An arginine sits in a loop at the edge of this site, beside a surface rich in leucine and valine. It belongs to the target, the probable glycerol dehydratase-reactivating factor small subunit from Citrobacter freundii. The binder is a 92-residue minibinder that meets it mainly through helices 3 and 4. All structures and outcomes here are computed, not measured.

Target sequence: MSLSSPGVHLFYHSRWQGTRVLDELCWGLEEQGVPCRAICCDDHDCALALGKLAAKSSTLRVGLGLNATGDIALTHAQLPEDRALVCGHTRAGTAQIRTLGANAGQLVKVLPFSEIK

Starting binder: MMERFRRRLEEELRRVIRDEEEFERAWRELERRIEEAERILEASGRPLSPSVEEGLDALVDLFVRLVREGGGVISESKFRLLQAIMRLVLSQ

Here is the predicted structure of the unmutated complex.
Amino acid sequence: MSLSSPGVHLFYHSRWQGTRVLDELCWGLEEQGVPCRAICCDDHDCALALGKLAAKSSTLRVGLGLNATGDIALTHAQLPEDRALVCGHTRAGTAQIRTLGANAGQLVKVLPFSEIK
Amino acid sequence: MMERFRRRLEEELRRVIRDEEEFERAWRELERRIEEAERILEASGRPLSPSVEEGLDALVDLFVRLVREGGGVISESKFRLLQAIMRLVLSQ
Repeated sequence: MSLSSPGVHLFYHSRWQGTRVLDELCWGLEEQGVPCRAICCDDHDCALALGKLAAKSSTLRVGLGLNATGDIALTHAQLPEDRALVCGHTRAGTAQIRTLGANAGQLVKVLPFSEIK
Repeated sequence: MMERFRRRLEEELRRVIRDEEEFERAWRELERRIEEAERILEASGRPLSPSVEEGLDALVDLFVRLVREGGGVISESKFRLLQAIMRLVLSQ
């Protein structure tokens, strides 16, 4: 239908391509009815920087970053560059990773558009 | 428990909600929601970790910015947003 359907963007380091870690994050979002766009990005070492780029690239303004060492950051485009709402790590296990994806989906559903009045 | 979050949120909101009557109404409602979250956290027995404290700080930053952009008025949807993000941050 729409080429511009909104989704949460996940910027991830290439080492995670084709992994269950990546799948579990995306499946968590999709469980909440929120599409996930996973974009490989090796330009940054910091999960928060990746998450911030993801948030800024998405009309939903929420982003996930997954760096080479397995750090995961959930953030918002309107937060300062050094702020994450939630941090995680791949070592927490697939259930916790799935939950983090689901939490990102829940966050998107409660965030309003910018209110101009 | 969540004393730092509460104090910081109150201080920041006083700077963006210029109408004193509106601030008092909004703060009363926010405080009620914070107290509910505190009761749930207390019942769970889980201590606040440094990462949770950082997430609560980020929530203050985000919420205050959204209220400022909305002209210093807190809609029902914004109250629900604060509550939902608190629960999200506290659940990690």

## Candidate 1: D57S, A58M and L62Y

These replacements fall in binder helix 3, where D57 grazes target R83, A58 rests on target L79 and R83, and L62 lies against target H76 and L79. The modelled interaction gets much weaker, and no reliable pose emerges. The larger side chains may crowd the interface, but no single replacement can be blamed.

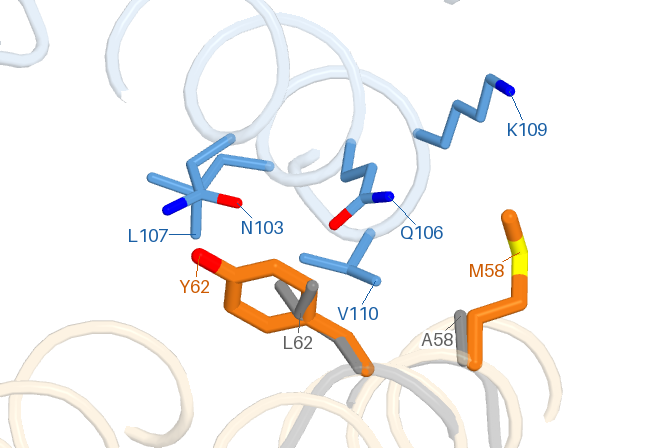
L62Y and A58M, with the old binder overlaid on the new pose: old side chains are gray, new ones orange, and target N103, Q106, L107, K109 and V110 blue. These views use one predicted model apiece and draw its polar contacts as dashes; the text goes by what most predictions agree on, which may be fewer bonds.

## Candidate 2: A58F

Binder A58, whose methyl group meets target L79 and R83, becomes phenylalanine. The result is a far weaker modelled interaction, with the binder's placement uncertain. There is probably too little room for a ring against this loop.

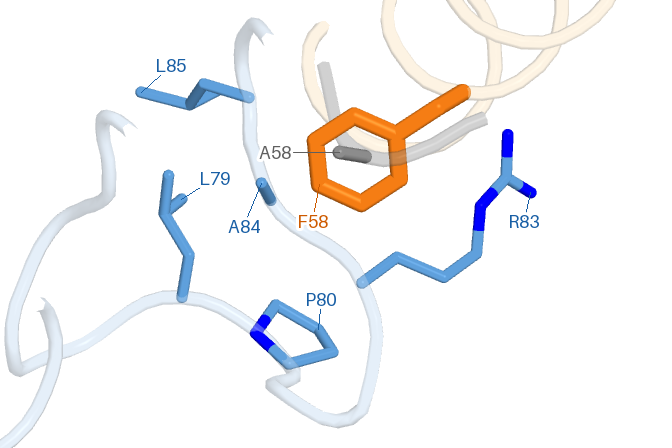
A58F with target L79, P80, R83, A84 and L85.

## Candidate 3: L81Q

In binder helix 4, glutamine replaces L81, which leans on target V110 and L111. The modelled interaction gets stronger, making this the running best. Q81 keeps the V110 contact, and binder Q92 gains a hydrogen bond to the backbone of target C87. Position 81 may be partly exposed, suiting a side chain that packs with its stem and offers a polar tip.

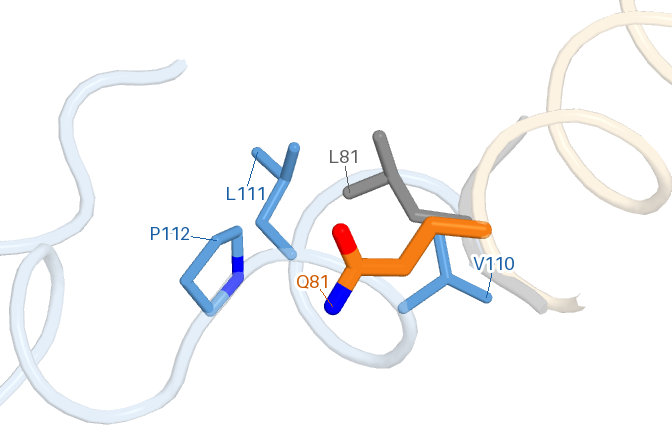
L81Q with target V110, L111 and P112.

## Candidate 4: R65K

Binder R65, in helix 3, hydrogen-bonds to the backbone of target Q78. With lysine there, the modelled interaction is essentially unchanged, and arginine stays. K65 makes the same bond, which likely explains the tie. New backbone bonds from binder residues 69 to 71 to target K117 bring no evident net gain.

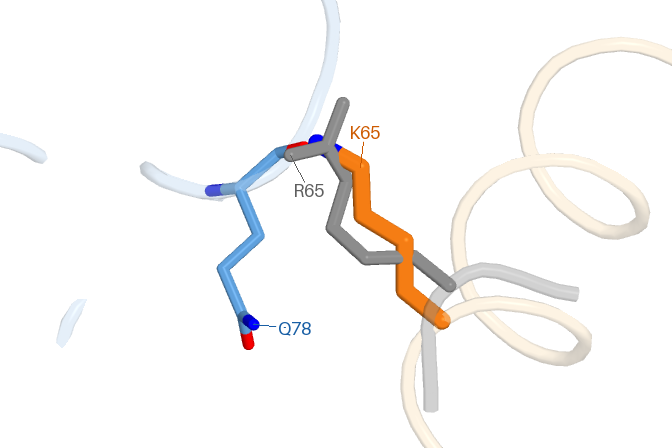
R65K with target Q78.

## Candidate 5: L88Y

Tyrosine replaces binder L88, a helix 4 residue nestled against target N103 and L107. The modelled interaction weakens sharply, leaving no dependable pose. A rigid, hydroxyl-bearing ring probably cannot fit where leucine meets the target helix.

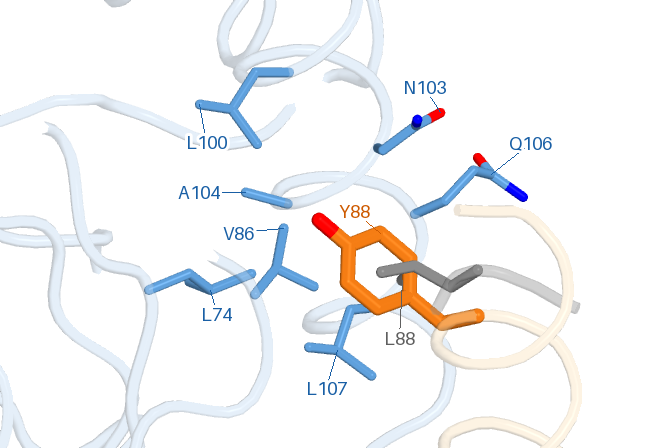
L88Y with target L74, V86, N103 and L107.

## Candidate 6: E54Y

Binder E54, in helix 3, only brushes target A84 and is changed to tyrosine. The modelled interaction holds steady, so the replacement is not kept. Y54 hydrogen-bonds to the backbone of target D82 and A84 and touches A84 and C87. Meanwhile, binder Q92 loses its bonds to the backbone of target L85 and C87, so gains and losses may cancel.

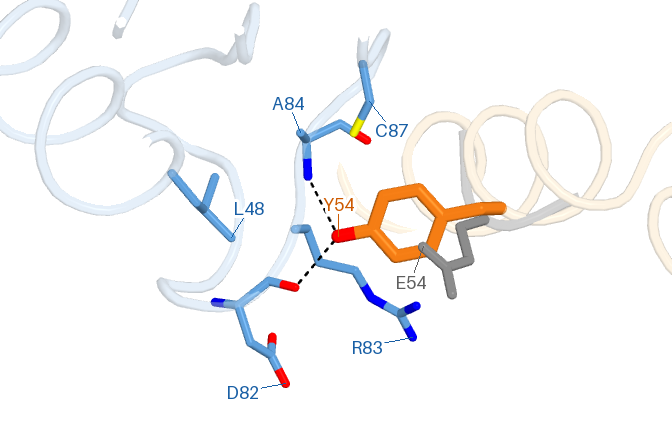
E54Y with target D82, R83, A84 and C87.

## Candidate 7: Q81K

Lysine takes the place of binder Q81, which rests on target V110. The modelled interaction is about as strong as before, and glutamine remains. K81 hydrogen-bonds to the V110 backbone and forms a salt bridge with target E115, but hydrogen bonds from binder E69 to target Q78 and binder Q92 to target C87 disappear. Another long, polar-tipped side chain seems acceptable here.

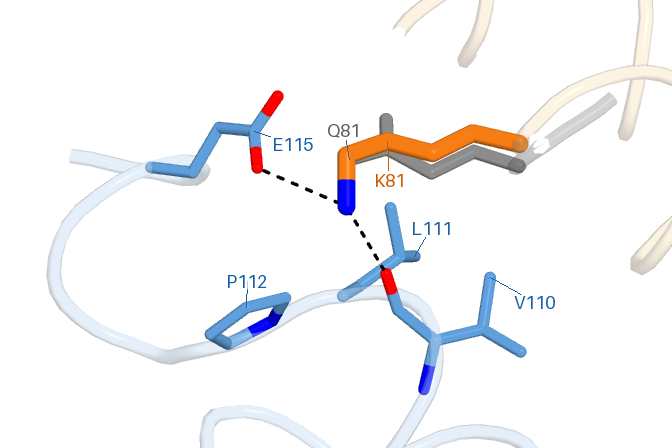
Q81K with target V110, L111, P112 and E115.

## Candidate 8: D57W, I85Q and Q92F

Before these replacements, binder D57 skims target R83, and binder I85, in helix 4, sits against target L107 and V110. The binder's terminal Q92 touches target V86 and bonds to the backbone on either side. The modelled interaction becomes far weaker, with no trustworthy pose. Burying a polar group at 85 or losing the bonds at 92 could be responsible, though the effects cannot be separated.

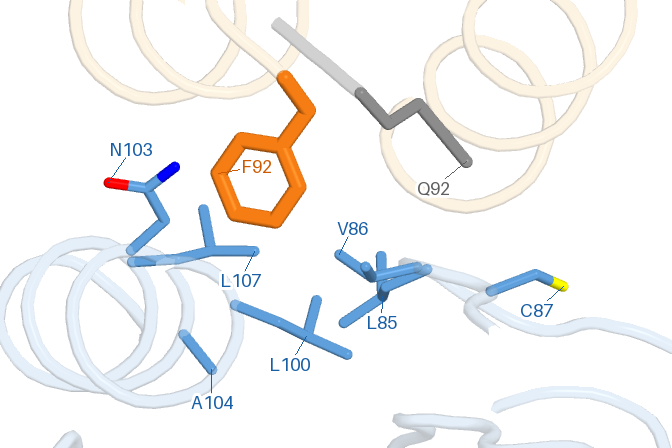
Q92F with target L85, V86, C87 and N103.

## Candidate 9: Q81V

Binder Q81, in contact with target V110, becomes valine. This weakens the modelled interaction. V81 hardly reaches target V110, L111 and P112, and binder Q92 loses its bonds to the target backbone. A short, branched side chain apparently lacks the necessary reach.

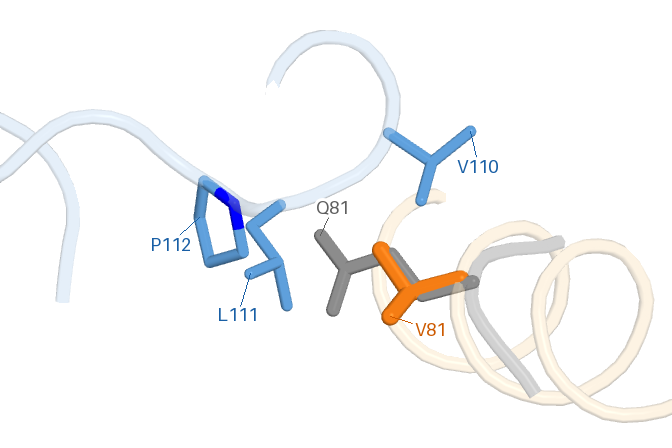
Q81V with target V110, L111 and P112.

## Candidate 10: L66E

Glutamate replaces binder L66, which lies in helix 3 just within reach of target Q78 and E115. The modelled interaction gets weaker. E66 settles against target F113, while binder E69 loses its hydrogen bond to target Q78, among other shifts. A negative charge near target E115 may be unfavorable.

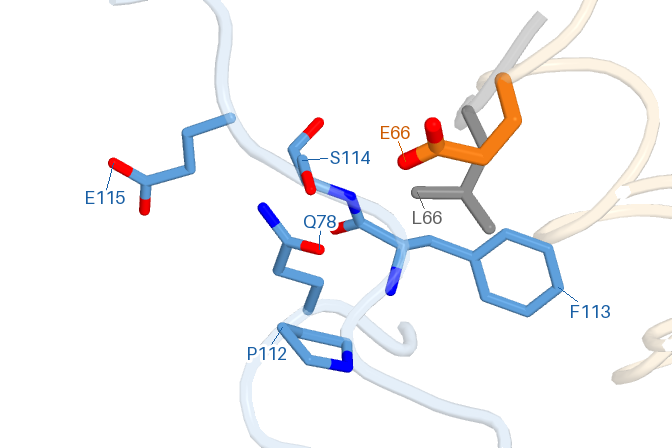
L66E with target Q78, F113 and E115.

## Candidate 11: L88H

Binder L88, lying against target N103 and L107, becomes histidine. A much weaker modelled interaction follows, and the binder cannot be placed with confidence. Together with the tyrosine result, this suggests that polar rings suit the spot poorly compared with an aliphatic side chain.

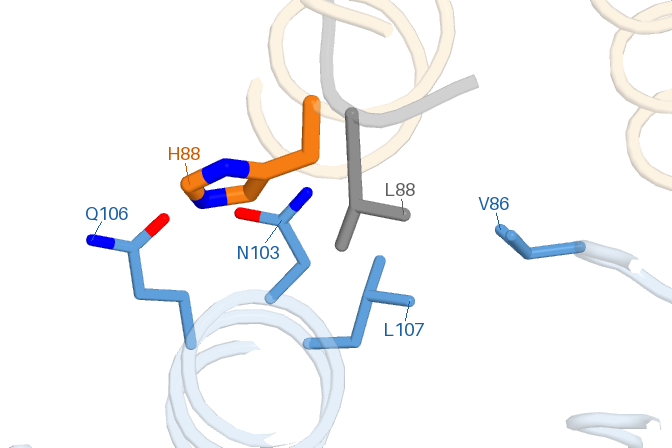
L88H with target V86, N103, Q106 and L107.

## Candidate 12: L66R

Arginine replaces binder L66, with its marginal contacts to target Q78 and E115. The modelled interaction gets much stronger, and L66R joins L81Q in the running best. R66 hydrogen-bonds to target Q78 and lies along target L111, which binder Q81 now touches too. Length and a hydrogen-bond-donating tip probably help. Positive charge near target E115 would also fit the contrast with glutamate, although no salt bridge appears.

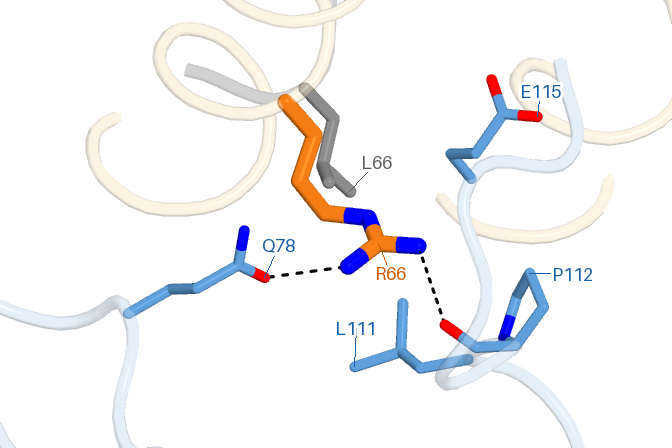
L66R with target Q78, L111, P112 and E115.

## Candidate 13: E38D, I85F and V89I

Binder E38, in helix 2, has no lasting target contact. In helix 4, binder I85 meets target L85, L107, V110 and L111, and binder V89 grazes target L85. Replacing all three strengthens the modelled interaction, and they enter the running best. F85 contacts the same leucines, I89 presses on target L85, and D38 stays out of the interface. Binder L88 also gains target L74 and V86. Fuller hydrophobic packing is the likely cause, though no replacement is tested alone.

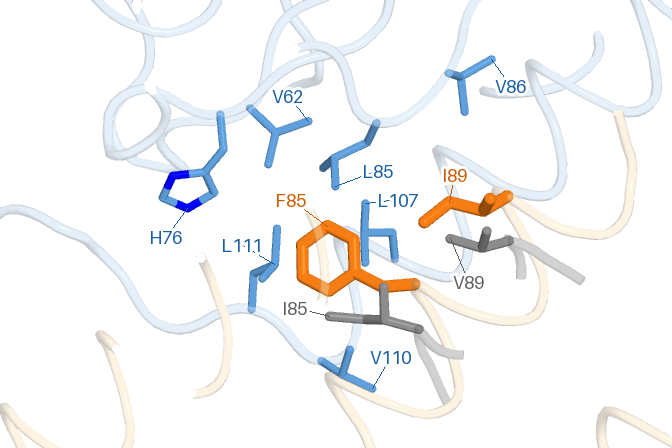
I85F and V89I with target L85, L107, V110 and L111.

## Candidate 14: G55A, Q81L and I89V

This candidate adds a methyl at binder G55, in helix 3 just touching target A84 and L85, and reverts two positions. Binder Q81 by now bonds to the backbone of target V110 and touches V110 and L111, while binder I89 meets target L85. The modelled interaction weakens greatly, with no settled pose. Crowding at 55, a lost hydrogen bond and thinner packing could each contribute.

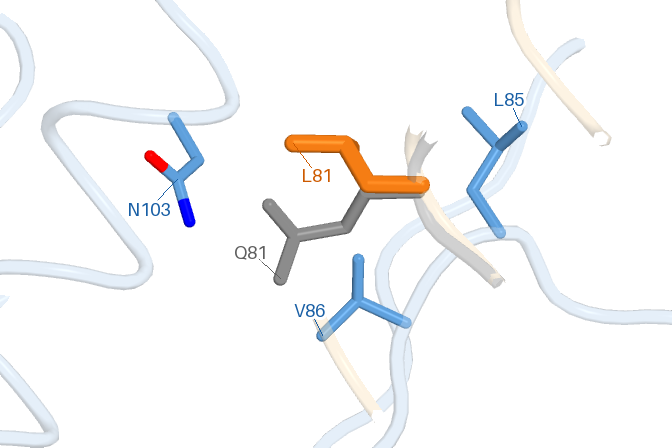
Q81L, with the old binder overlaid on the new pose, and target L85, V86 and N103.

## Candidate 15: Q81M

Methionine replaces binder Q81, which contacts target V110 and L111 and bonds to the V110 backbone. The modelled interaction is far weaker, and no reliable pose remains. Methionine has similar reach but cannot donate a hydrogen bond, which suggests that the polar tip matters.

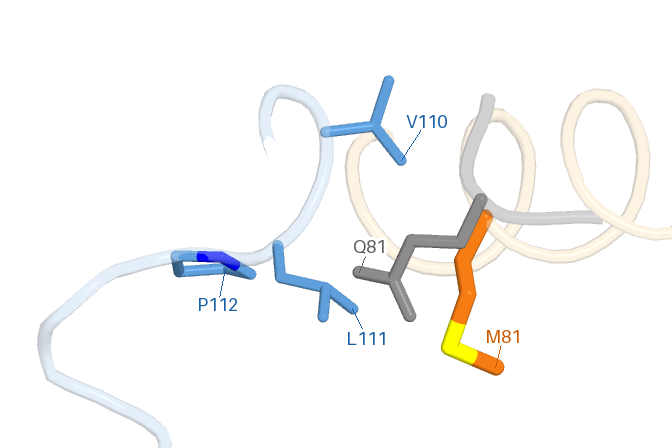
Q81M with target V110, L111 and P112.

## What the target wants

The best design overall is candidate 13, carrying E38D, L66R, L81Q, I85F and V89I. Its modelled interaction is much stronger than the starting binder's, and its interface is confidently predicted.

Final binder: MMERFRRRLEEELRRVIRDEEEFERAWRELERRIEEADRILEASGRPLSPSVEEGLDALVDLFVRRVREGGGVISESKFRQLQAFMRLILSQ

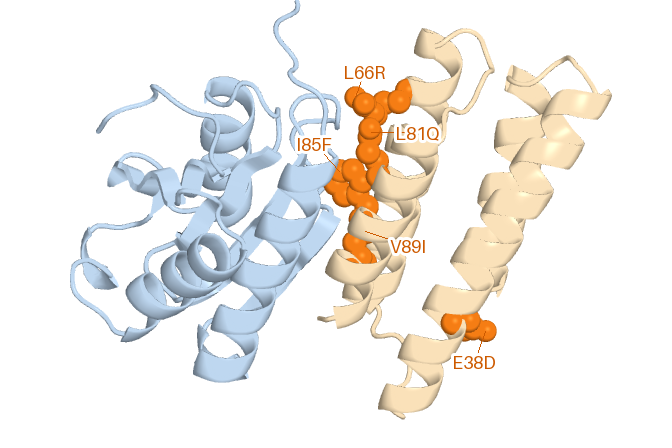
The final complex, with the target pale blue, the binder pale orange and side chains that differ from the start as orange spheres.

On binder helix 4, the predictions favor a hydrophobic center with polar edges. F85 and I89 together cover target L85, L107 and L111, while binder L88 fits against target L74, V86 and N103. Binder position 81 does best with a long, polar-tipped side chain, glutamine or lysine, beside target V110.

On helix 3, they favor a small alanine at 58 against target L79 and an arginine at 66, which joins binder R65 and E69 in hydrogen-bonding to target Q78. Binder D61 keeps its salt bridge to target R83, though no replacement tests it.

The predictions argue against a bulky ring at binder position 58, a negative charge at 66, purely hydrophobic side chains at 81 and polar rings at 88.